User: The target is a cytochrome c domain-containing protein: MQLPAEAVAATVLIEVVRISALPTRRGVPYPGPVVAHWAGSEADAALVLIESLPGSEQHRCGFSPGWSIRAYGDSLDLALFEAAFCFTCHEVRMQGPAVPPALATQFFDPGALSAQTLLSLFRKAAP

The starting nanobody, numbered sequentially along its chain, is: EVQLVESGGGLVEAGGSLRLSCVASGLTSSIGVMAWFRQVPGQEREFVSHILWDYGRTYYADSVKGRFTISRDNAKNAMYLQMNELKPDDTAVYYCAAGGLDVIVIGLPEDFDFWGQGTQVTVSS

In silico complex, binder last:
Amino acid sequence: MQLPAEAVAATVLIEVVRISALPTRRGVPYPGPVVAHWAGSEADAALVLIESLPGSEQHRCGFSPGWSIRAYGDSLDLALFEAAFCFTCHEVRMQGPAVPPALATQFFDPGALSAQTLLSLFRKAAP
Amino acid sequence: EVQLVESGGGLVEAGGSLRLSCVASGLTSSIGVMAWFRQVPGQEREFVSHILWDYGRTYYADSVKGRFTISRDNAKNAMYLQMNELKPDDTAVYYCAAGGLDVIVIGLPEDFDFWGQGTQVTVSS
Repeated sequence: MQLPAEAVAATVLIEVVRISALPTRRGVPYPGPVVAHWAGSEADAALVLIESLPGSEQHRCGFSPGWSIRAYGDSLDLALFEAAFCFTCHEVRMQGPAVPPALATQFFDPGALSAQTLLSLFRKAAP
Repeated sequence: EVQLVESGGGLVEAGGSLRLSCVASGLTSSIGVMAWFRQVPGQEREFVSHILWDYGRTYYADSVKGRFTISRDNAKNAMYLQMNELKPDDTAVYYCAAGGLDVIVIGLPEDFDFWGQGTQVTVSS
């Protein structure tokens, strides 16, 4: 999976959101409580894990994300990007000022160890 | 080693206010997160609020949002909890806690390495 390289390098804090609903319009953050934060080496490790997700073919599914991450740089006022994960659809949707259109929707192999590890981290934050 | 000392607890009428303080000493450079938890006897510790020490970003339990404010004074190695609009349900022993930035789950007591002895807050109806 590809993340915005400059945004990844600039990330100092990640917030994990347990998504409660789809946003009201494009560009609005996914609603839900912040359930965890990852900073410093934990943020770096999480981004490496997400980048290691093997790509897969597009397929039809009703996007129903369970969790998102919001990545922040020096300014904590606005996220560099948000990535919403649908493990049922094996789909990630990204939004934010650092996200080029080509990276906005990606599909991953849910059977991979990296995908199972990431899901385990999300479920640990919001059981 | 970090030592944490809470103060500012007491008896207050419903609708009143209190301010709790927590002063850290020892190896305070290792502190990445400081938090407030509370406990009613016979119940598990409940998350109240925490602050990312260097970043200043704050997090609150839903039950206290809008009424409680966490803050810090890095020069004094102190954390504060301003509690307004107190309710009888806020009655508990309040604990200060500290840990590194490797706190993975918001509100999980097991992620915190250092704890104070607690200060009693009692809210009368």

Model: Every structure and outcome here is inferred from computational predictions, not measured.

User: Would swapping the binder's Tyr59 to Gly and Ile104 to Phe improve the starting design?

Model: No, the prediction is a setback. Tyr59 hydrogen-bonds to the target's Glu15 and rests against its Val34 and His37, while Ile104 only grazes the target. The variant has no reliable placement. Glycine cannot replace the tyrosine's ring or hydroxyl, which may matter, but either swap could be responsible.

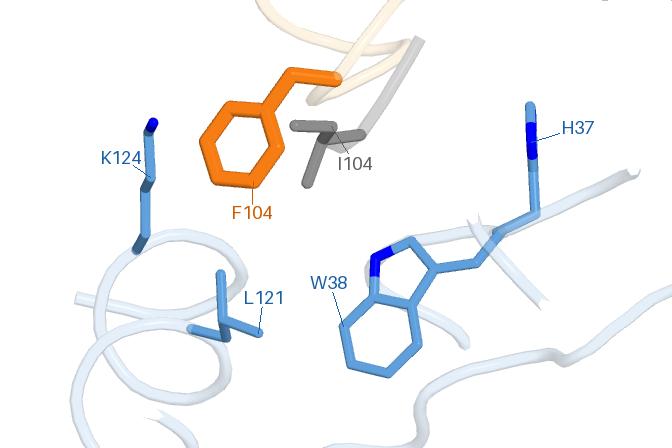
Ile104 to Phe, overlaid on the earlier pose near target His37, Trp38 and Lys124, with the old side chain gray, the new orange and target residues blue. The close-ups each come from a single predicted structure, whose polar contacts are dashed; a bond that most other predictions lack is treated as absent in the text.

User: Does Tyr55 to Met with Ile106 to Phe damage the interface?

Model: Yes, predicted binding suffers. Tyr55 makes little contact, but Ile106 lies along the target from Val34 to His37 and pairs backbones with Val35. A rigid ring may fit poorly there, although the variant's pose is too uncertain to show it. The start remains the working design.

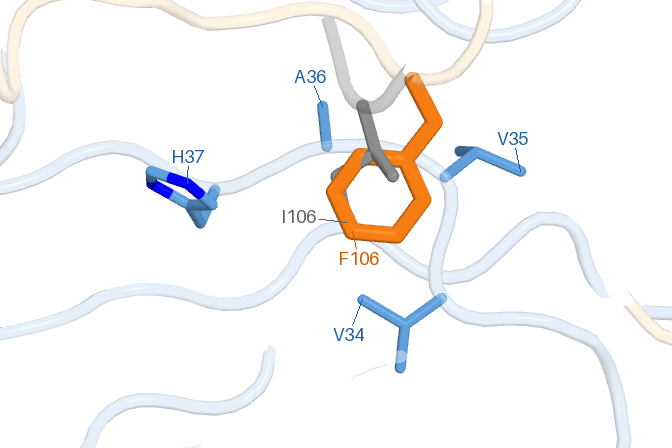
Ile106 to Phe beside target Val34, Val35, Ala36 and His37.

User: Is Asp102 to Asn a gain, a loss or neutral for binding?

Model: A large predicted gain, and it becomes the working design. Aspartate only brushes the target's Glu42, whereas asparagine settles against it and hydrogen-bonds to the backbone of target Ala39. The amide plausibly removes repulsion between two acids while supplying a hydrogen-bond donor.

Its neighbours engage too: binder Leu101 and Val103 gain backbone hydrogen bonds to target His37, and Leu101 takes over from binder Leu52 in contacting target Leu13.

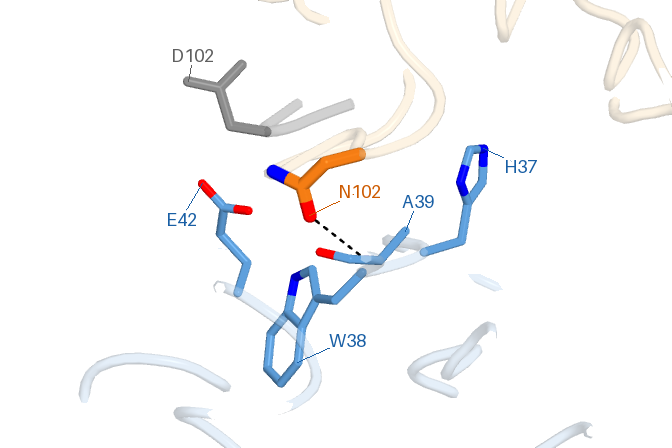
Asp102 to Asn among target His37, Trp38, Ala39 and Glu42.

User: Does Tyr55 to Trp with Ile106 to Leu strengthen the binder's hold?

Model: No, modelled binding gets much weaker. Either ring at 55 rests on target Leu76. Leu106 keeps the backbone bond to target Val35 but loses isoleucine's contacts with Ala36 and His37, while binder Tyr59 gains packing against target Glu15. Side-chain branching at 106 may matter, though this step does not isolate it.

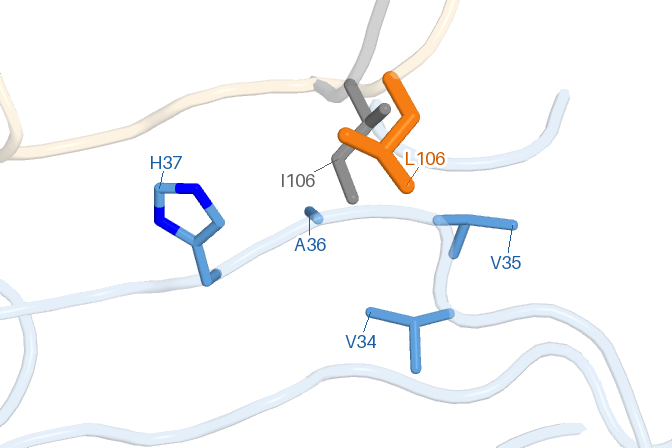
Ile106 to Leu against target Val34, Val35, Ala36 and His37.

User: Would Arg57 to Leu make a stronger or weaker binder?

Model: Much weaker, by prediction. Arg57 forms a salt bridge with the target's Glu15 and hydrogen-bonds to its Tyr72 and the backbone of its Leu76. Leucine's side chain can make none of these polar links, which probably explains why no dependable pose emerges.

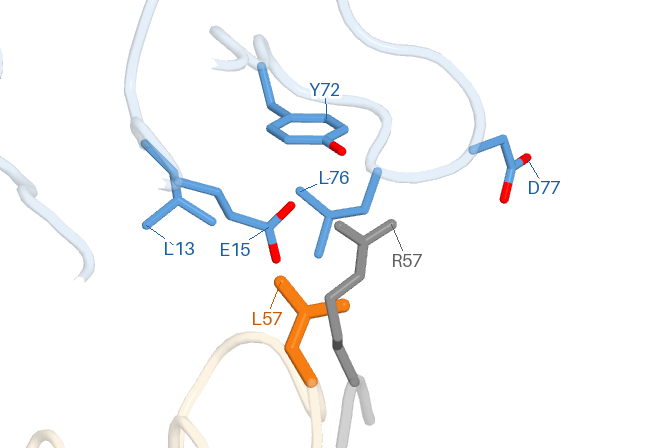
Arg57 to Leu near target Glu15, Tyr72 and Leu76.

User: Would Asn102 to Asp with Val105 to Thr improve the working design?

Model: No, a large setback is predicted. Asp102 gives up the bond to target Ala39, and binder Leu101 loses its links to target Leu13 and His37. Thr105 keeps valine's contact with target Ala125 but not Lys124. Undoing the earlier asparagine gain probably accounts for much of this, leaving threonine's share unclear.

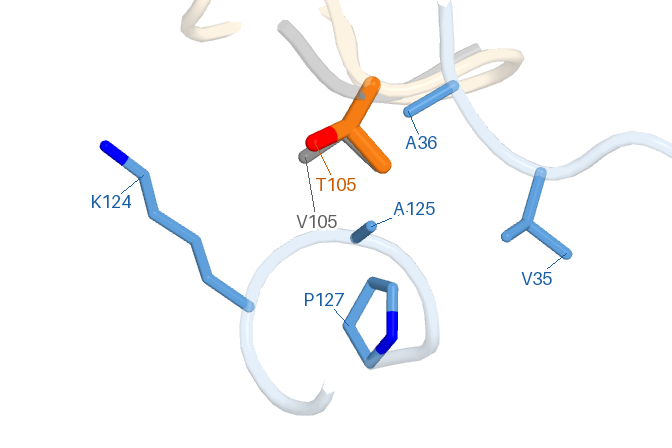
Val105 to Thr near target Lys124, Ala125 and Pro127.

User: Does Arg57 to Lys with Asn102 to Ile harm the interface?

Model: Yes, binding is expected to suffer badly, and the variant cannot be placed with confidence. Lysine keeps the charge but lacks arginine's broad array of donors for target Glu15, Tyr72 and Leu76. Isoleucine has no amide to offer target Ala39. Both swaps could contribute.

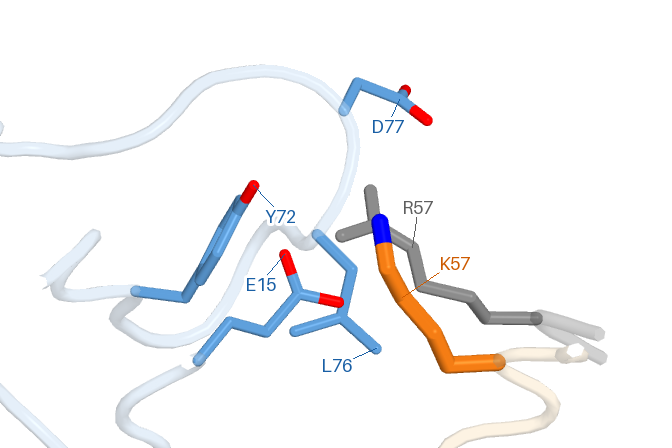
Arg57 to Lys beside target Glu15, Tyr72, Leu76 and Asp77.

User: Label Val103 to Ile with Val105 to Gln as gain, loss or neutral.

Model: A predicted gain, and both swaps join the working design. Ile103, like valine, lies against target His37 and pairs backbones with it. Gln105 keeps contact with target Ala125 and trades Lys124 for Pro127. The larger side chains may cover these surfaces better, but neither earns separate credit.

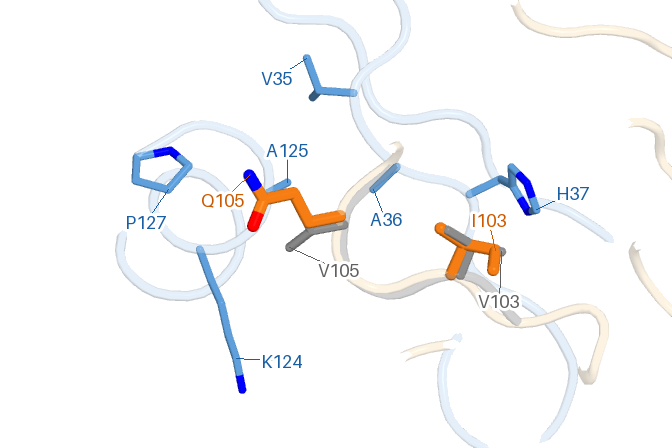
Val103 to Ile and Val105 to Gln with target His37, Lys124, Ala125 and Pro127.

User: Does Ile103 to Phe tighten the hold on the target?

Model: No, computed binding gets far weaker. Phenylalanine retains both the backbone hydrogen bond and the packing with target His37, so the contacts do not explain the drop.

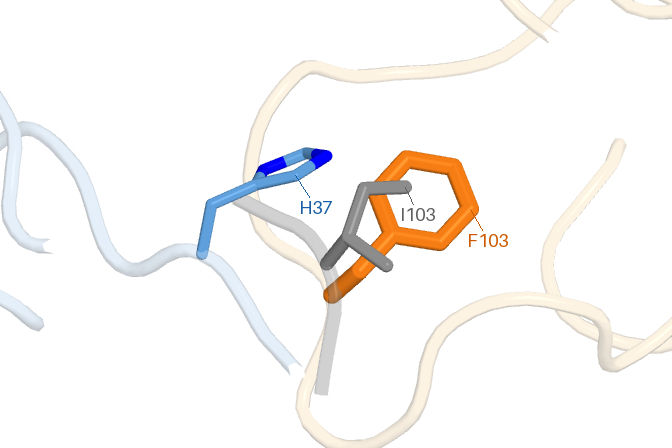
Ile103 to Phe beside target His37.

User: With Tyr59 to Phe and Ile103 to Arg, is the binder stronger or weaker?

Model: Far weaker in the prediction, with no trustworthy pose. Phenylalanine lacks the hydroxyl that Tyr59 offers target Glu15, and arginine puts a long, charged chain where isoleucine meets target His37. Either might unsettle the interface.

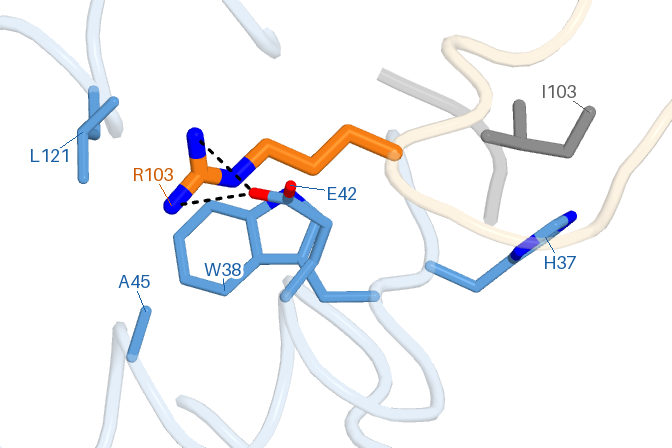
Ile103 to Arg near target His37, Trp38 and Glu42.

User: Would Tyr55 to Trp with Ile104 to Pro improve the working design?

Model: Yes, a predicted improvement, and both are carried forward. Trp55 stays against target Leu76 and adds a hydrogen bond to the backbone of target Asp74, presumably through its ring NH. Where Ile104 only skims the surface, Pro104 sits against target Lys124 and may also stiffen the loop.

Their contributions cannot be separated, but tryptophan's presence here suggests that Leu106 is the likelier problem in the earlier pairing.

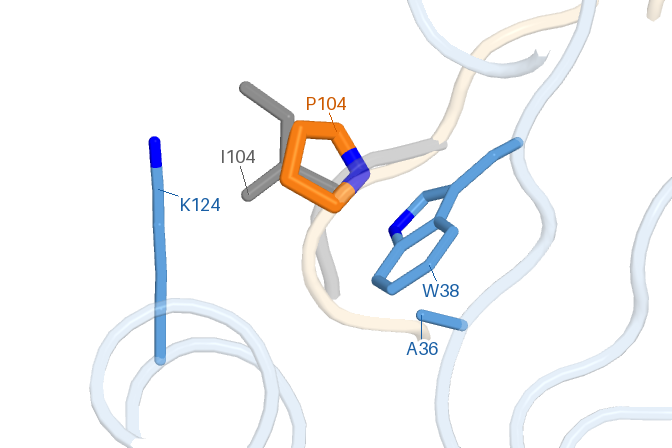
Ile104 to Pro beside target Ala36, Trp38 and Lys124.

User: Does Arg57 to Asp with Leu101 to Arg damage the interface?

Model: Yes, predicted binding suffers severely, and no convincing arrangement remains. Aspartate replaces the salt-bridge partner of target Glu15 with a like charge, while Arg101 brings charge to where leucine meets the target's nonpolar Leu13 and Ala39. Both look like chemical mismatches.

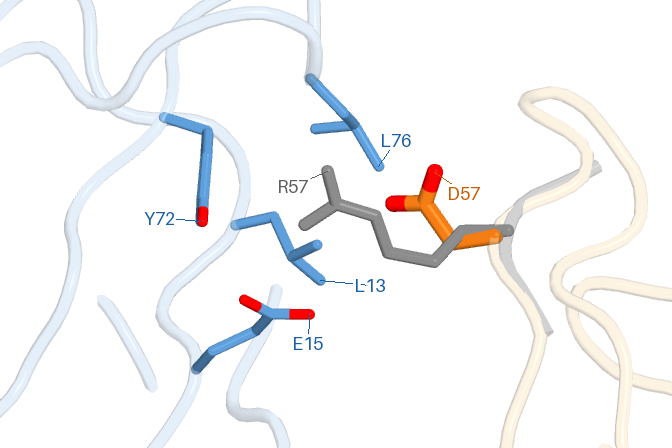
Arg57 to Asp, overlaid on the earlier pose, near target Glu15, Tyr72 and Leu76.

User: Is Asn102 to Val with Gln105 to Asn a gain, a loss or neutral?

Model: A large computed loss. Valine lacks the amide for bonding to target Ala39, and the shorter Asn105 may not span target Ala125 and Pro127 as glutamine does. With the variant's placement uncertain, both reasons remain inferences.

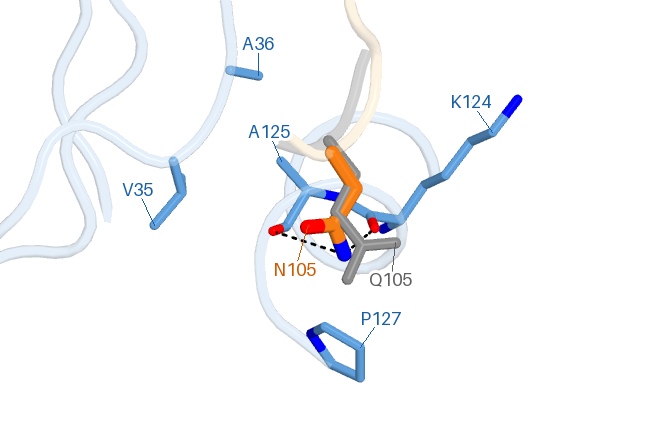
Gln105 to Asn near target Lys124, Ala125 and Pro127.

User: Does Leu52 to Val with Pro104 to Leu strengthen binding?

Model: No, it is predicted to weaken sharply. The shorter Val52 hardly reaches target His37, and Leu104 replaces proline's packing against target Lys124 with glancing contacts. Binder Ile106 also loses contact with His37, though Trp55 picks up target Val12. Looser packing around His37 and a more flexible loop are both plausible causes.

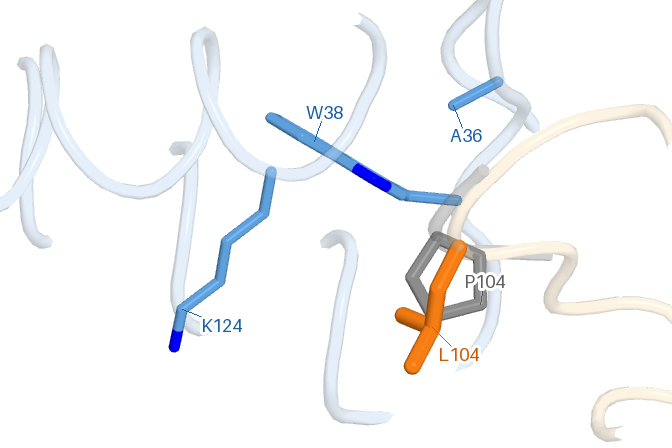
Pro104 to Leu beside target Ala36, Trp38 and Lys124.

User: Would you call the binder stronger or weaker after Leu101 to Lys?

Model: Much weaker, as modelled. Lysine keeps the backbone bond to target His37 and the contact with Ala39, but leaves target Leu13, which binder Leu52 now touches. Binder Trp55 also loses its bond to target Asp74. This single swap suggests that the nonpolar patch prefers a branched hydrophobic partner to a charged one.

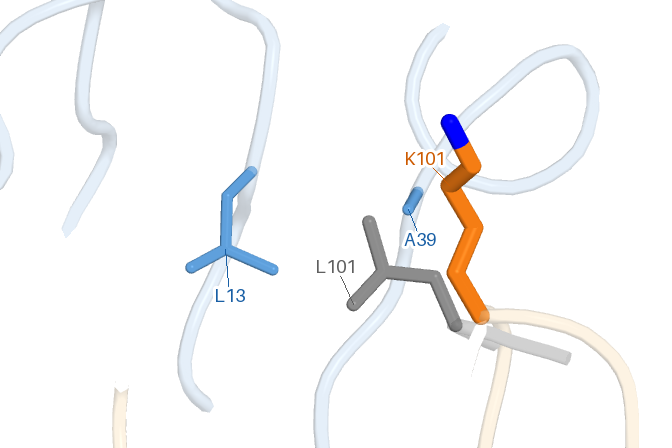
Leu101 to Lys with target Leu13 and Ala39.

User: Would adopting Ile103 to His improve the working design?

Model: No, the prediction is a lateral change, so isoleucine stays. Histidine preserves the backbone bond and packing with target His37, and binder His50 gains packing against that residue. Position 103 can evidently accept a ring, and histidine's smaller size or greater polarity may distinguish it from phenylalanine.

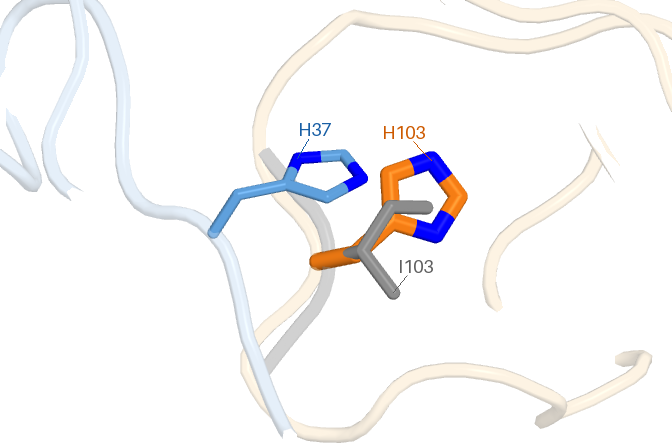
Ile103 to His beside target His37.

User: Does Asn102 to Asp with Ile103 to Asn hurt the interface?

Model: Yes, expected binding falls steeply, and the binder has no reliable position. Aspartate again brings an acid near target Glu42 and removes the donor for Ala39. Asn103 offers target His37 less nonpolar surface than isoleucine, but its own effect is unknown.

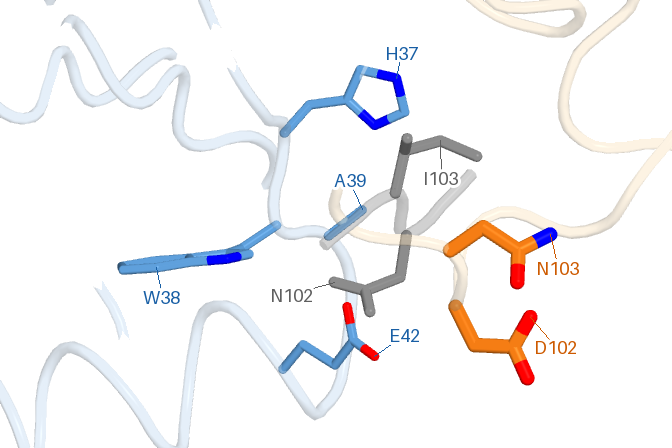
Asn102 to Asp and Ile103 to Asn among target His37, Trp38, Ala39 and Glu42.

User: How would you label Arg57 to Phe with Ile103 to Val: gain, loss or neutral?

Model: A large predicted loss, without a credible pose. Valine at 103 pairs with target His37 in earlier designs, so suspicion falls mainly on Phe57, which cannot reproduce arginine's salt bridge to target Glu15 or its side-chain hydrogen bonds.

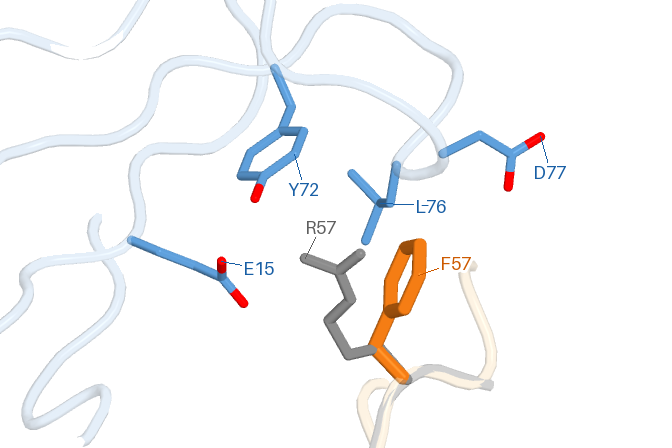
Arg57 to Phe near target Glu15, Tyr72, Leu76 and Asp77.

User: Which design comes out best overall?

Model: The one carrying Tyr55 to Trp, Asp102 to Asn, Val103 to Ile, Ile104 to Pro and Val105 to Gln. It is predicted to bind far better than the start, with a confidently modelled interface.

Its sequence is: EVQLVESGGGLVEAGGSLRLSCVASGLTSSIGVMAWFRQVPGQEREFVSHILWDWGRTYYADSVKGRFTISRDNAKNAMYLQMNELKPDDTAVYYCAAGGLNIPQIGLPEDFDFWGQGTQVTVSS

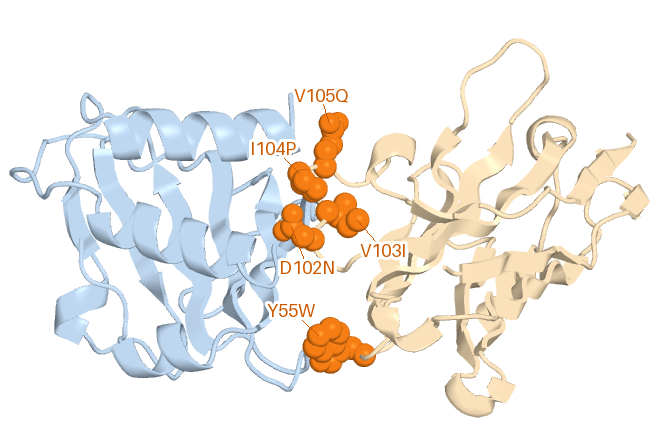
The final complex, with the target pale blue, the binder pale orange and side chains that differ from the start as orange spheres.

User: What does this target want from a binder?

Model: The predictions favor a CDR3 loop that follows the target from Val34 to Ala39, held by backbone hydrogen bonds from binder positions 101, 103 and 106. The clearest gain is a neutral amide at 102, bonding to target Ala39 beside the acidic Glu42. Around it, they favor hydrophobic leucine at 101, isoleucine or histidine at 103, and probably isoleucine at 106. Pro104 and Gln105 meet the target's Lys124, Ala125 and Pro127, though their support comes only from paired swaps.

In the binder's CDR2, they favor arginine at 57 for its salt bridge and hydrogen bonds, alongside Tyr59, which also bonds to target Glu15. Binder Trp55 reaches target Asp74 and Leu76, while binder His50 and Leu52 help surround target His37.

The predictions argue against an acid at 102, a positive charge at 101, phenylalanine at 103 and replacing Arg57. On the less direct evidence of paired swaps, they also discourage shortening Leu52, stripping Tyr59 of its hydroxyl or reshaping Ile106.